Mutating a minibinder against a DUF302 domain-containing protein

Target, a DUF302 domain-containing protein or one domain of it: MAYFNSKVVNYSFEDAENKIKELLQKEGFGVLTEINVKDTLKKKLDVDFRNYKIFGACNPPLAYKALLMEENIGVLLPCNVILQEKHDGTVQVSAVNPMESMQAVKNSALSEVASEVSKKLERFLSSL

Starting binder: SEAEQRVFDASYEASRRVESSRDAERWRRELTRRARRDLPGPTARVFEVFIAGAAAQLAFFYPN

This is the structural model for those sequences.
């Protein structure tokens, strides 16, 4: 299984930004940060890159459960959702799959939280 | 909750103005203070963890 799930969406890049925040909120995720990778790469390396943004998302009740069960889990937080505009103009959203990204953490209680987060992010993607 | 969403919204909008690692550190400090002020203790602690992780990402992508 891939460490992410994705969906090609029928929105402009700009419209998708707002829809991502709205639909994540419906699943209990707030968005803490936005990172504009295109702008950062232009500033840091003077290279051109496609429209690509990373959104850091958090579901506080589920994150609290994870922190109680695995004290170092913060190294894998927040959950990232990616928005990119491919070379052919298609707009794609990707979300982490915690069932795969947390596989190295062998904790059965955490795998229940990871499964719940994965289900919520899959619903988020399907509703785009 | 409404209080949580207001902290999320404030953090998101402020993150868009980060242009350097110093901005990321200022963002971290300000948003941590806001979470402690506006959220119940256990929730504030969760936000502090997320803010710290997000600040490291911001500093990585927006160096000096």

All structures and binding outcomes here are computed predictions, not measurements.

1. In simulations of the complex, the S11K variant is predicted to bind far less favorably than the running best, at this point the starting design. S11, in the binder's helix 1, rests against target L32 and hydrogen bonds to its backbone. With lysine, the binder cannot be placed reliably, so there are no new contacts to read. A long, charged side chain probably does not fit so close to the target's strand. S11 stays.

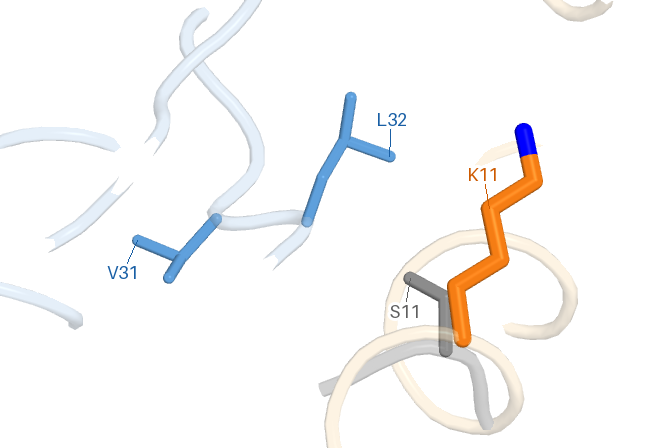
S11K beside target V31 and L32, with the old side chain in gray, the new one in orange and target residues in blue. Only one of the repeated predictions is pictured each time, with dashes for its possible hydrogen bonds; the text goes by what most predictions agree on, which may be fewer bonds.

2. With R16Y, predicted binding comes out weaker than for the running best. R16, in helix 1, lies against target E34 and forms a salt bridge with it. The tyrosine candidate has no dependable bound structure, but a neutral ring cannot pair charges with a glutamate, which may explain the loss. The mutation is dropped.

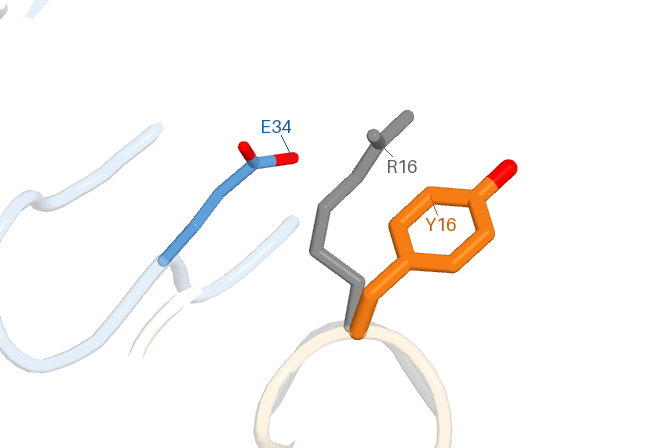
R16Y with target E34.

3. What S15L does is reduce modelled binding. The helix 1 serine touches target T33 and hydrogen bonds to the backbone of target E34. Leucine still touches T33 but has no hydroxyl for that bond. Nearby, binder Y12 loses its backbone hydrogen bond with target L32 and its contact with T33, suggesting that the extra bulk nudges the helix off the strand. New contacts elsewhere, such as binder P42 on target Y64, apparently do not compensate. S15 stays.

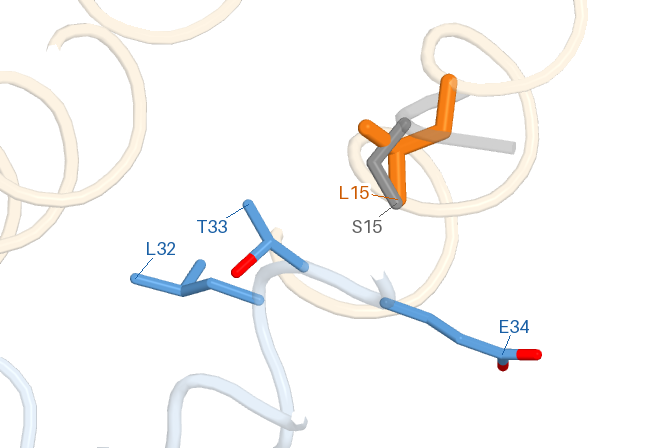
S15L alongside target L32, T33 and E34.

4. In the variant combining Q5F, V46F and V49M, predicted recognition of the target is far poorer. Q5, in helix 1, only grazes target Q25. In helix 3, V46 sits against target P60 and Y64, and V49 against target L67. The candidate has no reliable placement. Enlarging both valines may crowd this helical patch of the target, but no single mutation can be blamed. None is kept.

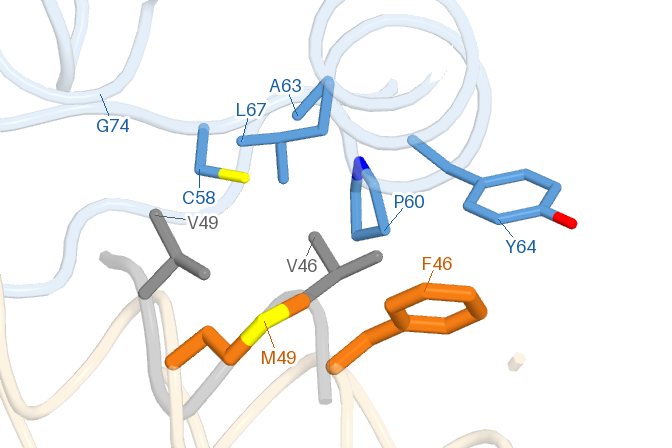
V46F and V49M near target P60, Y64 and L67.

5. In simulations, the F61W variant is predicted to bind far more favorably than the running best. F61, at the end of helix 3, nestles among target I35, V37, T40 and I54. Tryptophan keeps those partners and adds a hydrogen bond from its backbone to T40, while binder A54 comes to rest on target P78. The larger ring plausibly fills this mostly hydrophobic site more completely. This candidate becomes the running best.

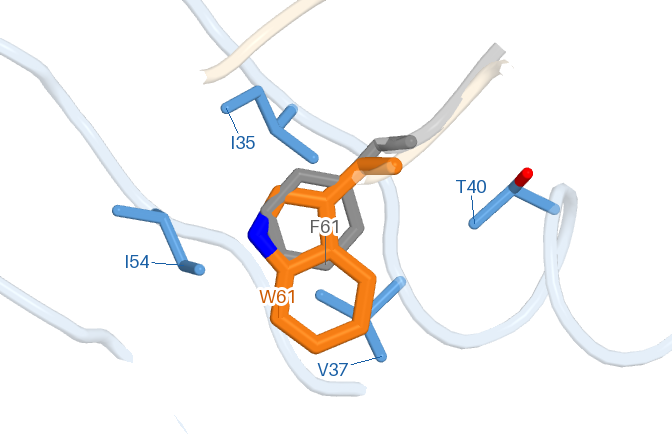
F61W among target I35, V37, T40 and I54.

6. With R16M, computed binding comes out weaker than for the running best. Methionine lies against target E34 as arginine does, but the salt bridge is gone. Binder Y12 picks up a contact with target L32. Taken with R16Y, the result suggests that packing alone is not enough at position 16 and that the positive charge matters. R16 stays.

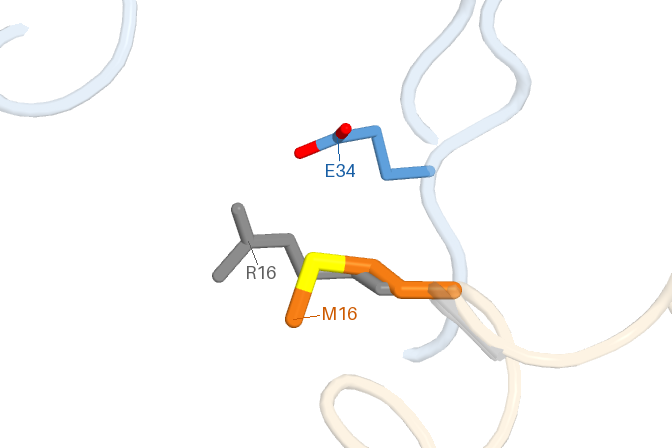
R16M next to target E34.

7. The predicted effect of F50L is to boost binding. F50, in helix 3, contacts target L32, C58, A63 and L77. Leucine keeps C58 and L77, gives up L32 and A63, and reaches target P78, while binder V46 loses touch with target P60. A smaller, branched side chain may suit this nonpolar surface better than a flat ring, though the contacts alone do not explain the gain. L50 joins W61 in the running best.

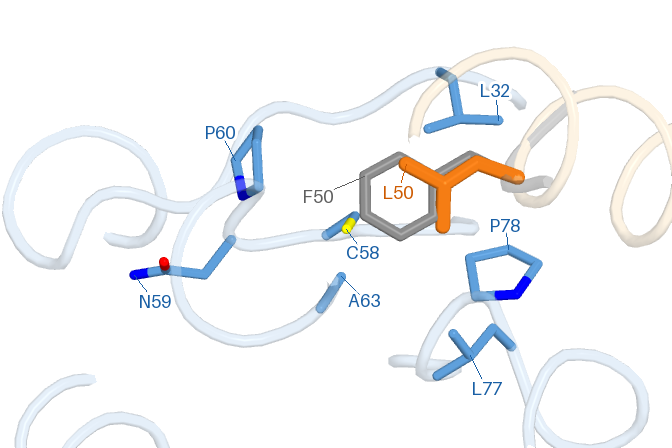
F50L surrounded by target residues including L32, C58, A63, L77 and P78.

8. In the N64D variant, modelled recognition of the target is essentially unchanged. The binder's last residue only brushes target K44, whether it is asparagine or aspartate. A negative charge near a lysine could help in principle, but no salt bridge appears, perhaps because the chain end is loosely held. The running best keeps N64.

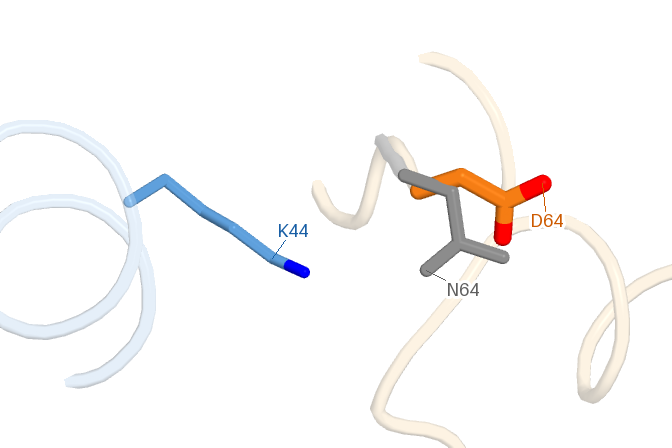
N64D near target K44.

9. In the simulated complex, the L58F variant is predicted to bind less favorably than the running best. Both side chains at this helix 3 position lie on target T33 and I35, so the differences arise elsewhere. Binder Q57 gains a hydrogen bond to target N80, and binder P42 and V46 gain packing. However, binder E19 loses its backbone hydrogen bond to target K44, and binder F47 and A54 come away from target P60 and P78, respectively. The ring may shift how helix 3 sits. L58 stays.

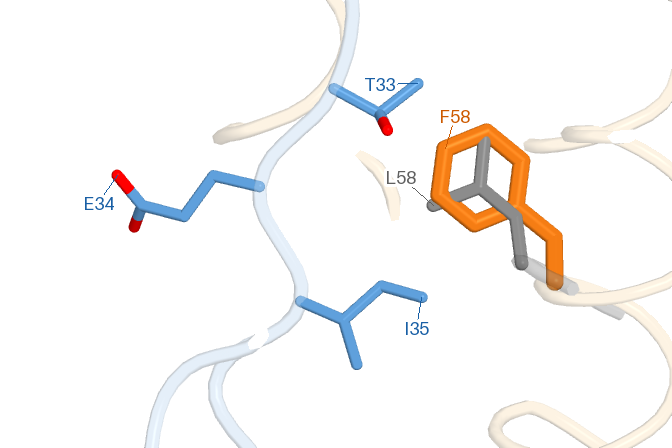
L58F beside target T33, E34 and I35.

10. With R16M, A54L and P63L together, predicted binding comes out far weaker than for the running best. Beforehand, R16 pairs with target E34, A54 in helix 3 touches target P78, and P63 in the terminal loop holds target K44 through packing and a backbone hydrogen bond. Afterward, no trustworthy complex emerges. R16M is unfavorable alone, and the larger drop here could reflect crowding at position 54 or a looser loop without proline. All three are discarded.

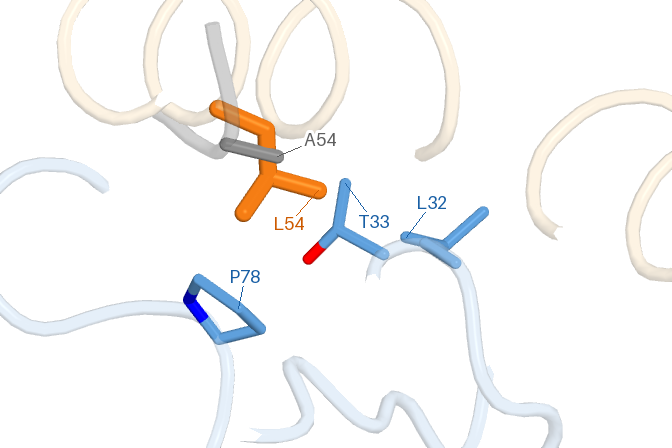
A54L with target L32, T33 and P78.

11. What R16K does, basically, is leave predicted binding as it is. Lysine still lies against target E34, although arginine's salt bridge is no longer seen. Since neutral tyrosine and methionine both fare worse, a positive charge near E34 may be enough even without a close ion pair. The running best retains arginine.

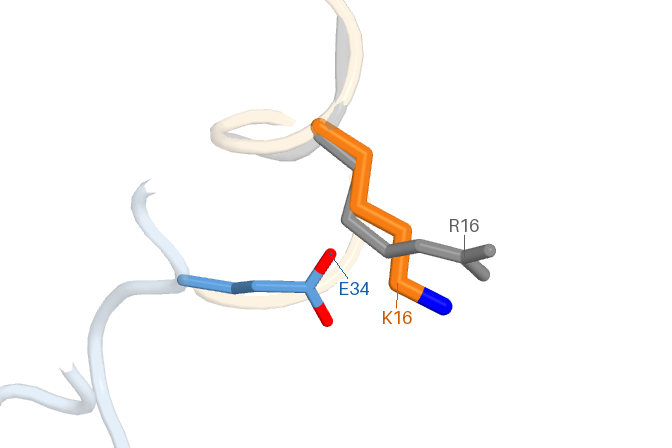
R16K beside target E34.

12. In the variant carrying S15L, V46E and L50A, computed recognition of the target is far poorer. In the running best, S15 hydrogen bonds to the backbone of target E34, V46 touches target Y64, and L50 covers target C58, L77 and P78. The candidate's position on the target is too uncertain to give contacts. S15L is already unfavorable in the starting design, and adding a charge and removing nonpolar bulk in helix 3 probably compound the harm, in shares that cannot be separated. None carries forward.

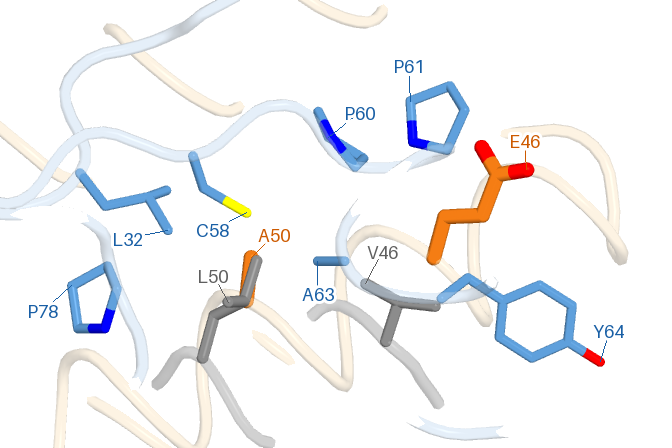
V46E and L50A near target C58, P60, Y64 and P78.

13. In simulations, the variant with R16E, L50A and Y62I is predicted to bind less favorably than the running best. E16 puts a negative charge close to target E34, where arginine makes a salt bridge. A50 reaches target C58 but no longer L77 or P78. In the terminal loop, Y62 lies on target I35 and T40 and hydrogen bonds to the backbone of target N36, whereas isoleucine only skims target T40 and K44. Binder E19 also loses its salt bridge with target K43. Any of the mutations could contribute, and the set is dropped.

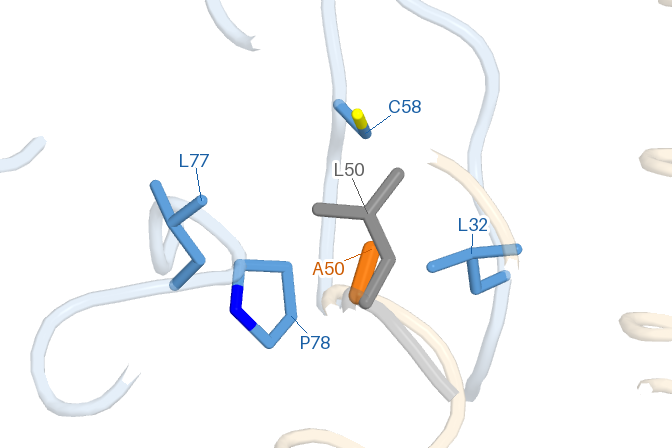
L50A among target L32, C58, L77 and P78.

14. With Y62F, modelled binding comes out weaker than for the running best. Removing just the hydroxyl costs the hydrogen bond to the backbone of target N36 and the contact with target I35, leaving the ring on target T40. Neighboring binder W61 also loses its backbone hydrogen bond to T40. The hydroxyl thus seems to anchor this end of the binder. Y62 stays.

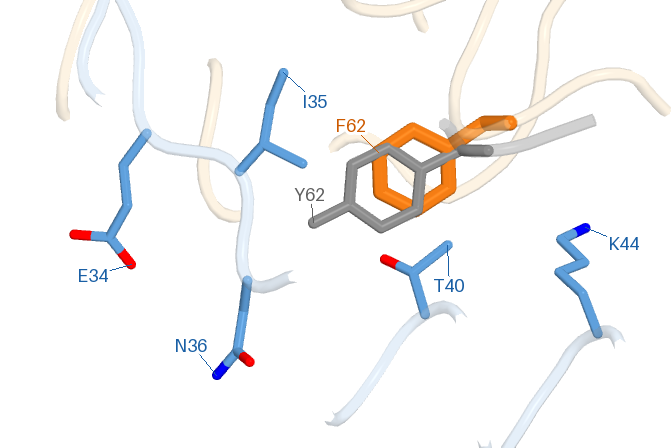
Y62F near target I35, N36 and T40.

15. Y12Q leaves predicted binding about where it is. Y12, in helix 1, spreads over target K21, V31, L32, T33, E34 and F55. Of that packing, glutamine retains only V31, but it preserves the hydrogen bond to E34 and the backbone pairing with L32, and adds a hydrogen bond to K21. Binder D9 gains a salt bridge with K21, while binder S11 loses its hydrogen bond to L32. The new polar contacts may offset the lost ring. The running best keeps Y12.

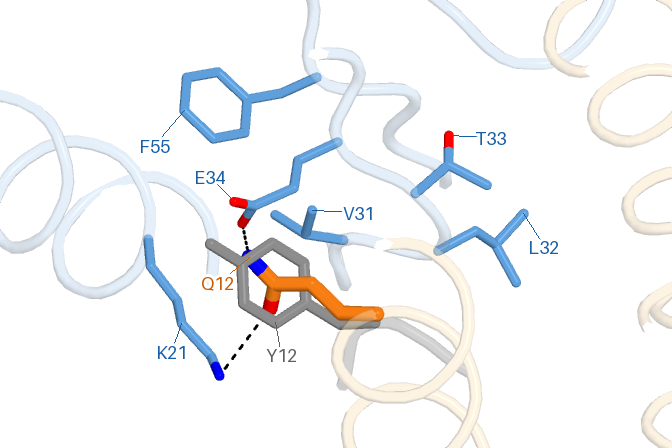
Y12Q with target K21, V31, L32, T33, E34 and F55.

16. In the variant with E4V, A54G and N64D, predicted recognition of the target is better. Position 4, in helix 1, only grazes target P60 before and after, as position 64 does target K44. A54 rests on target P78, whereas glycine makes only glancing contact with target T33 and P78. Binder V46 regains target P60, while binder S11 loses its hydrogen bond to target L32 and binder L58 leaves target I35. N64D alone makes little difference, which points toward E4V, A54G or the combination. Losing a methyl group might let helix 3 settle differently, but the contacts do not establish a cause. All three mutations are kept.

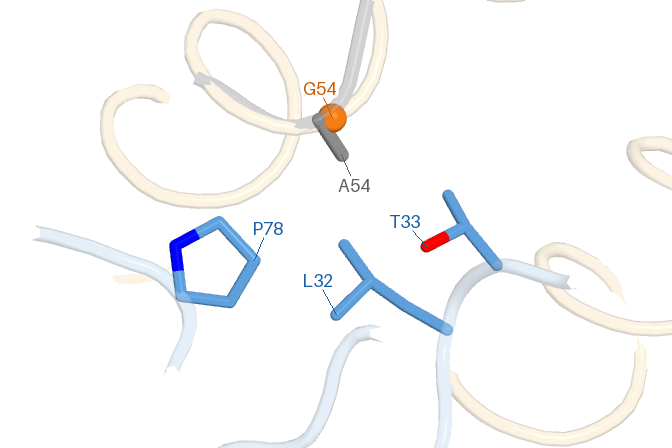
A54G beside target L32, T33 and P78.

The best design overall carries E4V, F50L, A54G, F61W and N64D. It is predicted to bind far better than the starting design, with a confidently modelled interface.

Final binder: SEAVQRVFDASYEASRRVESSRDAERWRRELTRRARRDLPGPTARVFEVLIAGGAAQLAFWYPD

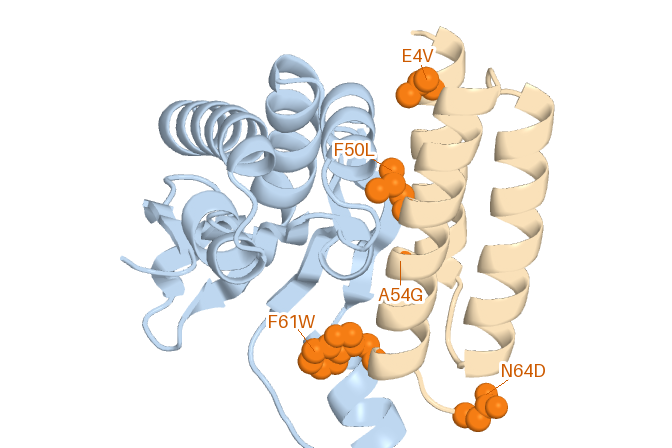
The whole final complex, with the target in pale blue, the binder in pale orange and the side chains that differ from the start as orange spheres.

Against this target, the predictions favor a binder whose helix 1 runs closely along the target strand from G30 to E34. Binder F8 supplies nonpolar packing there. Small serines suit positions 11 and 15, and position 12 accepts either tyrosine or glutamine, both of which hydrogen bond to target E34. Position 16 does best with a positive side chain, arginine or lysine, facing that same glutamate.

On helix 3, the predictions favor nonpolar side chains sized to each site. Tryptophan at 61, against target I35, V37, T40 and I54, gives the largest single predicted gain, yet leucine beats phenylalanine at both 50 and 58. The best design keeps compact residues at 46, 49 and 54, though these positions are varied only in combinations. In the terminal loop, position 62 favors tyrosine, whose hydroxyl reaches the backbone of target N36.

The predictions argue against bulky residues at binder positions 11 and 15, a neutral or negative residue at 16, phenylalanine at 58 and loss of the hydroxyl at 62. With less certainty, because the evidence comes from combined mutations, they also discourage enlarging 46, 49 or 54, placing a negative charge at 46, and trimming 50 to alanine.